Student: The target is the archaeal large ribosomal subunit protein eL18: MQHRAPTNPELADTIGFLKRKGRQTQTPLWTAVADYLGKSRRSRVVLNLGQVSRHASEGDTVVVPGKVLSSGDPAPKLTIAAFKFSPRALLKVEKAGGRCIPISRLVEENPSGTKVKLLR

The starting antibody Fv is: VH: EVQLLESGGGLVQPGGSLRLSCAASGFFFYFSNMSWVRQAPGKGLEWVSSIYYDGSYTYYADSVKGRFTISRDNSKNTLYLQMNSLRAEDTAVYYCARGNGISVRAPHGFDVWGQGTTVTVSS VL: QAVLTQPASLSASPGASASLTCTLRSGISVGSYNIYWYQQKPGSPPQYLLRYRSDSSKQQGSGVPSRFSGSKDASANAGILLISGLQSEDEADYYCMIVHSSSVVFGGGTKLTVL

Structure prediction before any mutation:
């Protein structure tokens, strides 16, 4: 059974952008992120900051192909790219010296995906 | 290419109103925090207002609170600044700027700037 | 008193280094802030140079040469923009910026002259 097309136009645009960039830069990471975002709503990634921190070290760049929630503490100085963030998660990451960006901005800044960790 | 293009500036008398627009292209506007920054002739940069990417939070410099309203229409990739009760000290070039990241406190820097639109408030 | 203070002007020779300071007022500590730097040439909008919080938390603007770098001087309570290998095109106004009390605050700017 094929995935339904996303009804959220912002999500659909993000998926299309990632597939194009994955082809253009020959970067399988972007294709993988697009595939996770394209799953049904029930299967989409949702991670709390504590979960992110278990798989990230200080200064890491991570991509979460879904939503980041605020439970737990972030590792210091992370750059976290995600589709959506809770407002409290944004505050916690900032307080820890980190940075939150949309996934498309991560691709703009690091097209090859060098040293980016995919967390799911 | 990433572009921001401001419009709506002009000459207006004190007490008047203007609405500035900023057309965005080359990036996903609806994922970006956006801001207005102004520069009076021969002076430095002054932050005016910021808006969260989904419009849910807005921030204003004390000098413009109650007179200016920032808004956005993500379906049109456009940022707005409604300026009411204009004063001579509001005379400036107004820049539209894209936030360097997502924050509810204000953008953490402005990595893309428009060319600006000039507002002159004079009797 | 002003939250950020920058010298009004600074001169340096081609090929030398310039160290531009952005001093925070007493009562707030440079260690707690991301320091953002912008370059503005006459008739043009500002351009983003870099953000510096620490050596493990910094970001260079897109296309900004590595001869531009950030640091902090804790004893002076200041952010520092270092420009090495000065070129004539580096002649510009330079602004620092922080986010303080839910507001964006710019310094007054420094005019750098390359003689």

Tutor: All the structures and binding outcomes here are computed predictions, not assay results.

Student: Numbering each chain sequentially, the first round is I102Y in the heavy chain (HC). This CDR-H3 isoleucine rests against target Phe85, Leu90, Cys100, Ile101 and Pro102, with a backbone hydrogen bond to Cys100. What is the net effect on binding?

Tutor: A predicted loss, so the start remains the working design. No reliable pose emerges, but tyrosine may be too bulky or polar for this hydrophobic patch.

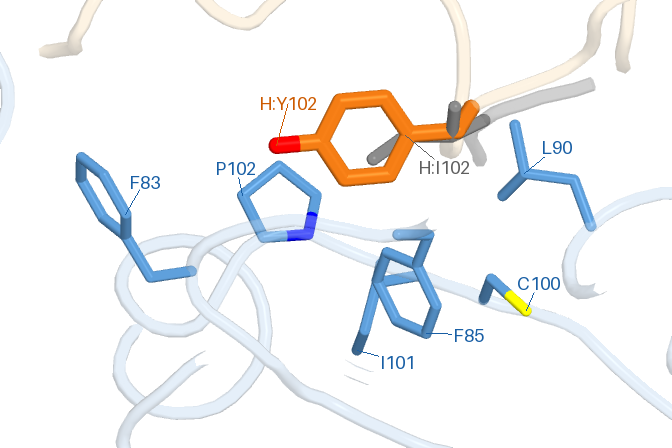
HC I102Y, with the old side chain gray, the new one orange, and target residues including Phe85, Leu90 and Pro102 blue. Each close-up shows one of several predicted models, with close polar atoms joined by dashes; only those that persist from model to model count as bonds in the text.

Student: HC Tyr30, in CDR-H1, touches target Glu10 and Asp13 and hydrogen-bonds to the latter. Does the Y30D variant bind less well?

Tutor: Yes, less well in the prediction, so the swap is dropped. Its placement is uncertain, though aspartate would plausibly be repelled by those two acids.

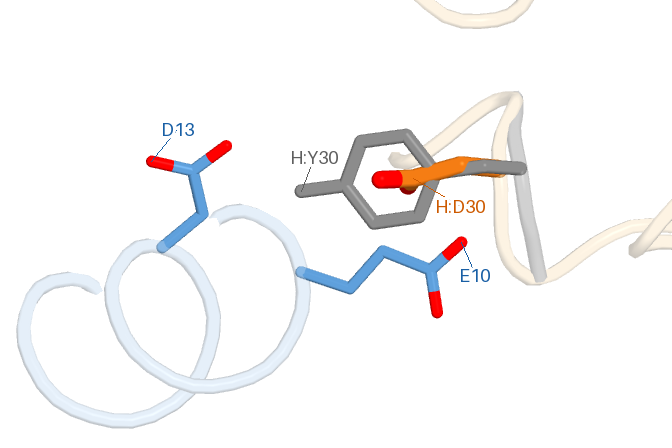
HC Y30D beside target Glu10 and Asp13.

Student: HC Arg105, in CDR-H3, leans on target Leu91. Does R105N make the binder less effective?

Tutor: Yes, it is predicted to be far less effective, and arginine stays. There is no dependable structure, but asparagine may be too short to cover the leucine.

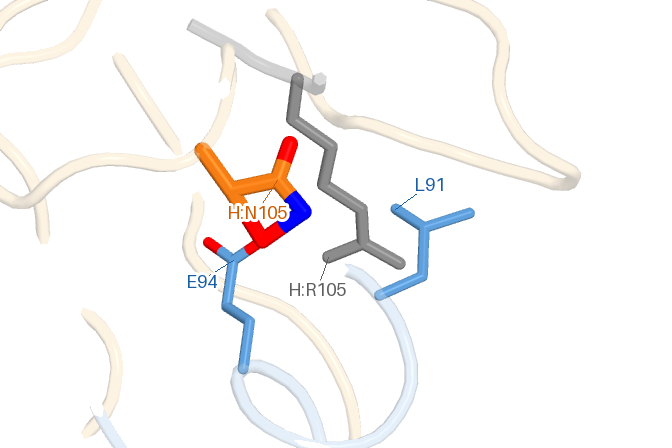
HC R105N with target Leu91 and Glu94.

Student: In the same loop, HC Asn100 hydrogen-bonds to target Arg99 and Arg105 through its backbone, and to Arg99 through its side chain. What does N100S do overall?

Tutor: It brings a large loss in predicted binding and is discarded. The pose is unresolved; perhaps serine cannot reach target Arg99 as the amide does.

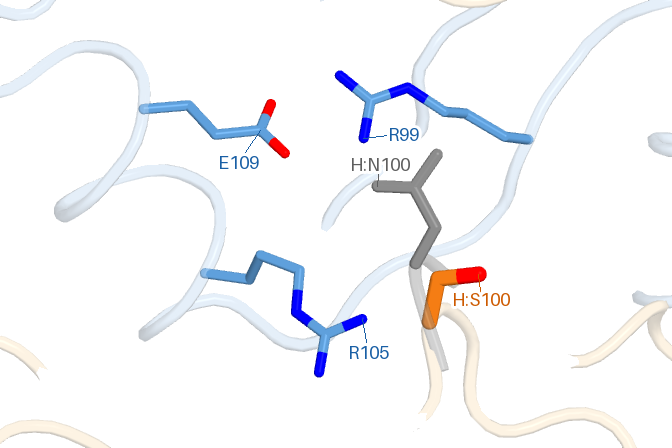
HC N100S with target Arg99, Arg105 and Glu109.

Student: HC His108, also in CDR-H3, lies against target Glu94 and hydrogen-bonds to it. Does H108T bind less well?

Tutor: No, it is predicted to bind far better, and becomes the working design. Threonine has no stable target contact. Hydrogen bonds vanish between HC Asn100 and target Arg105, and between light chain (LC) Ser56 and target Lys77, while LC Arg51 comes near the similarly charged target Arg99. These changes don't explain the gain.

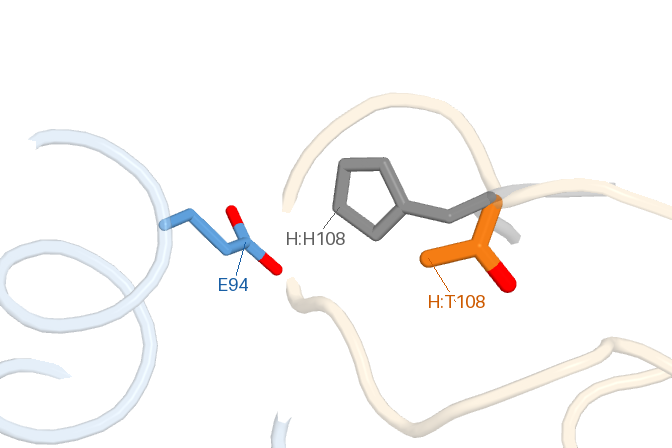
HC H108T beside target Glu94.

Student: HC Phe31, in CDR-H1, contacts target Glu10, Phe83 and Pro102. Does F31L render the binder less effective?

Tutor: Yes, as modelled, so phenylalanine stays. Leucine keeps only target Pro102, and LC Ser54 loses its hydrogen bond to target Lys77. The ring probably spans a surface that leucine cannot.

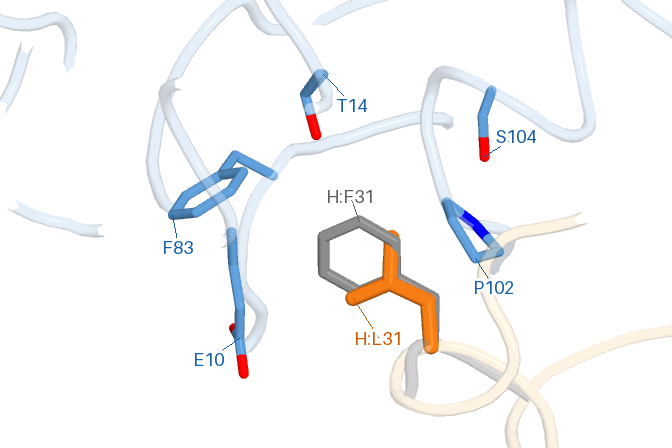
HC F31L among target Glu10, Phe83 and Pro102.

Student: HC Ile102 now touches target Phe85, Leu90, Ile101 and Pro102, with its backbone bonded to Cys100. What is the net effect of I102L?

Tutor: Essentially none is predicted, and the working design stands. Leucine keeps the backbone bond and trades packing against target Leu90 for Cys100, suggesting that a similar aliphatic side chain fits.

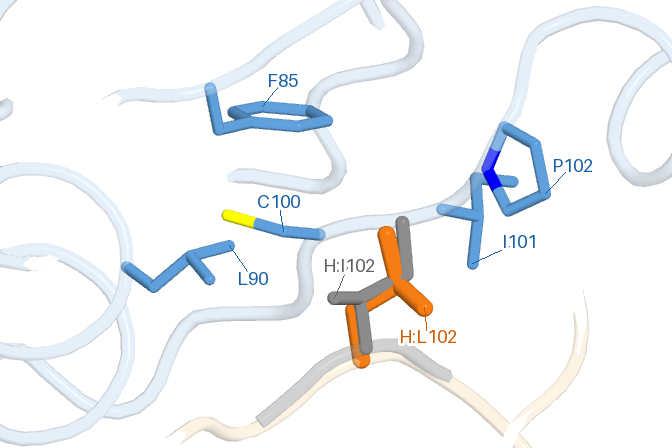
HC I102L with target Phe85, Leu90 and Cys100.

Student: HC Gly99, in CDR-H3, makes a backbone hydrogen bond to target Arg105. Does G99E weaken binding?

Tutor: No, computed binding improves, and the swap joins H108T. That bond persists, and HC Asn100 regains its own to target Arg105. The glutamate forms no salt bridge, so it may help by settling the loop or offsetting nearby positive charge.

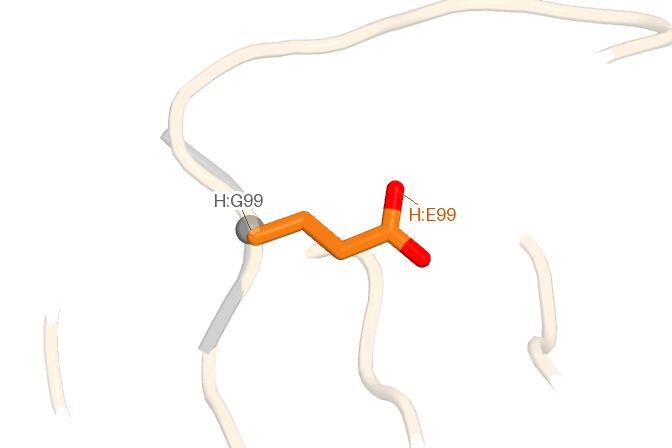
HC G99E, with no target residue near enough to draw.

Student: On this new background, HC Phe31 still meets target Glu10, Phe83 and Pro102. Is the binder less effective with F31L here?

Tutor: Yes, far less by prediction, so it is left out. Leucine again reaches only target Pro102, which strengthens the case for a broad ring.

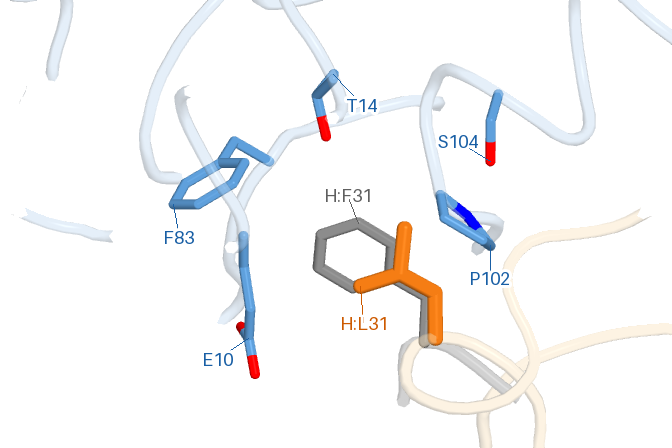
HC F31L near target Glu10, Phe83 and Pro102.

Student: HC Asp111, at the base of CDR-H3, forms a salt bridge with target Arg105 but sits near target Glu109. On balance, what does D111Q do?

Tutor: Predicted binding falls sharply, and aspartate is retained. No trustworthy pose results, but the salt bridge probably matters more than any repulsion from the glutamate.

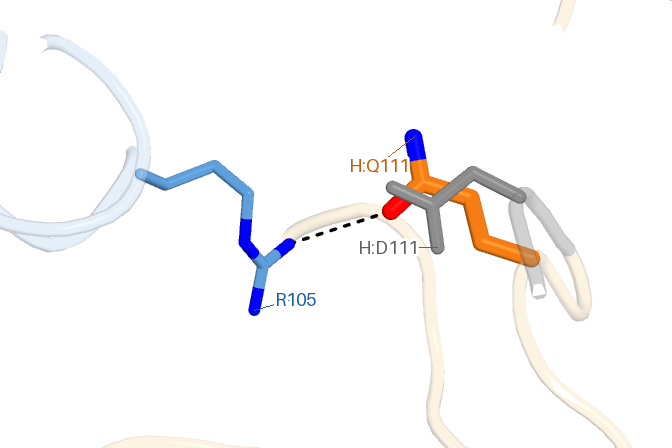
HC D111Q beside target Arg105.

Student: HC Ser103, in CDR-H3, hydrogen-bonds to target Glu94. Does the S103R variant bind less well?

Tutor: No, it is expected to bind better, and the swap is carried forward. Arginine lies along target Glu94 and forms a salt bridge with it, so both its length and its charge probably help.

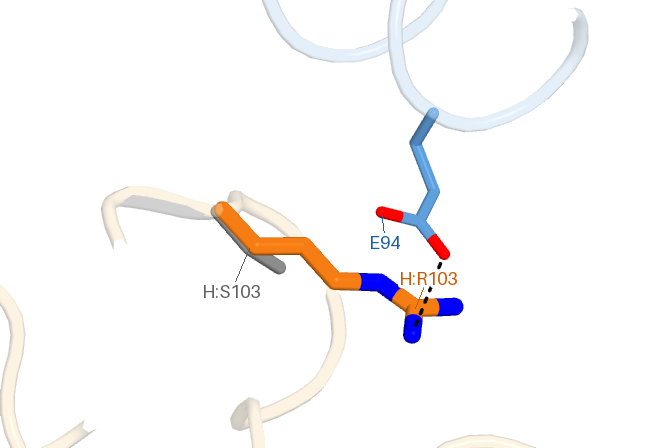
HC S103R beside target Glu94.

Student: This round swaps HC Ile102, still against target Phe85, Leu90, Ile101 and Pro102. Does I102F make the binder less effective?

Tutor: Yes, far less in the model, so isoleucine stays. Phenylalanine keeps those contacts and the backbone bond, and adds packing against target Cys100. However, HC Tyr52 loses target Leu90 and HC Arg105 loses target Leu91. The ring may push its neighbours off the surface.

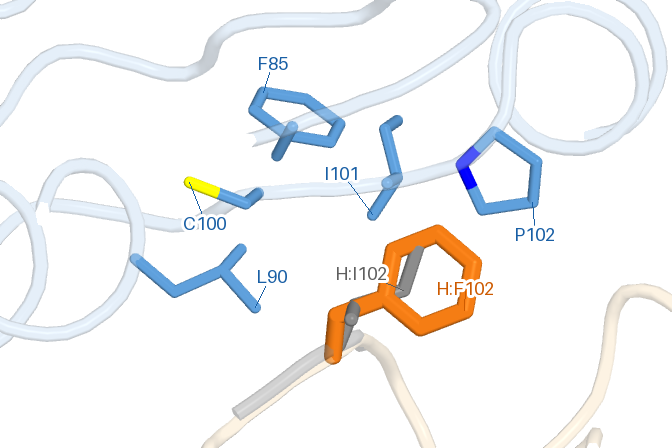
HC I102F among target Phe85, Leu90 and Pro102.

Student: HC Ser32, in CDR-H1, hydrogen-bonds to target Arg105. What is the net result of S32Y?

Tutor: A large predicted loss, so serine remains. The complex cannot be placed with confidence, but tyrosine may crowd a spot suited to a small hydroxyl side chain.

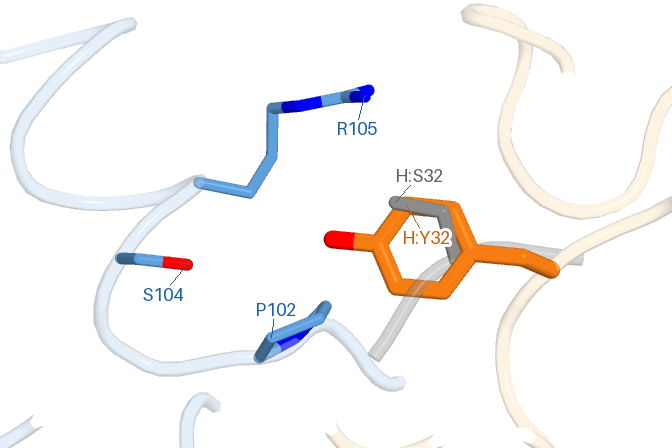
HC S32Y with target Pro102, Ser104 and Arg105.

Student: With HC Arg103 next door, HC Ile102 still covers target Phe85, Leu90, Ile101 and Pro102. Does I102L bind less well now?

Tutor: No, about as well by prediction, and the working design is unchanged. Leucine keeps all four contacts and the backbone bond, and also rests against target Cys100. Its similar size probably explains the tolerance.

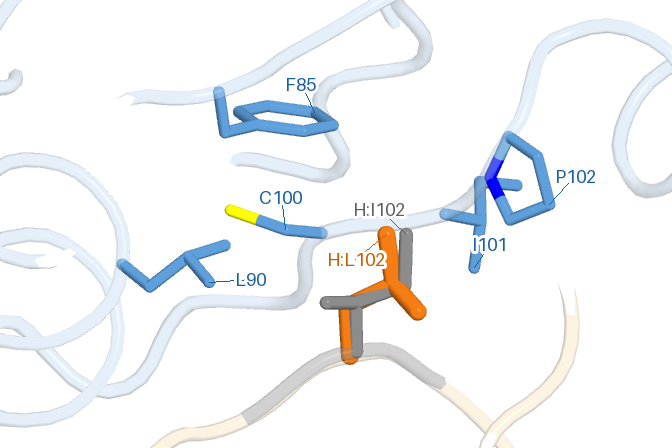
HC I102L with target Phe85, Leu90, Cys100, Ile101 and Pro102.

Student: Which design is best overall?

Tutor: The one carrying HC H108T, G99E and S103R. It is predicted to bind far better than the start, with a confidently modelled interface: VH: EVQLLESGGGLVQPGGSLRLSCAASGFFFYFSNMSWVRQAPGKGLEWVSSIYYDGSYTYYADSVKGRFTISRDNSKNTLYLQMNSLRAEDTAVYYCARENGIRVRAPTGFDVWGQGTTVTVSS VL: QAVLTQPASLSASPGASASLTCTLRSGISVGSYNIYWYQQKPGSPPQYLLRYRSDSSKQQGSGVPSRFSGSKDASANAGILLISGLQSEDEADYYCMIVHSSSVVFGGGTKLTVL

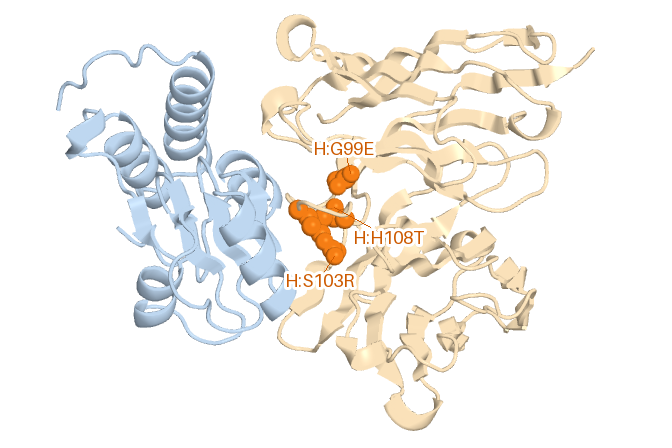
The final complex, with the target pale blue, the binder pale orange and the changed side chains as orange spheres.

Student: So what does this target want from a binder?

Tutor: The predictions favor isoleucine or leucine at HC 102 for the hydrophobic patch around target Phe85, supported by phenylalanine at HC 31, tyrosine at HC 30 and a long arginine at HC 105. Around target Arg99 and Arg105, they favor keeping HC Ser32, Asn100 and Asp111 for hydrogen bonds and a salt bridge, with glutamate at HC 99. Target Glu94 suits arginine at HC 103, and threonine beats histidine at HC 108 for unclear reasons.

They disfavor aromatic rings at HC 102, tyrosine at HC 32, an acid at HC 30, neutralizing HC 111, and the smaller replacements tried at HC 31, 100 and 105.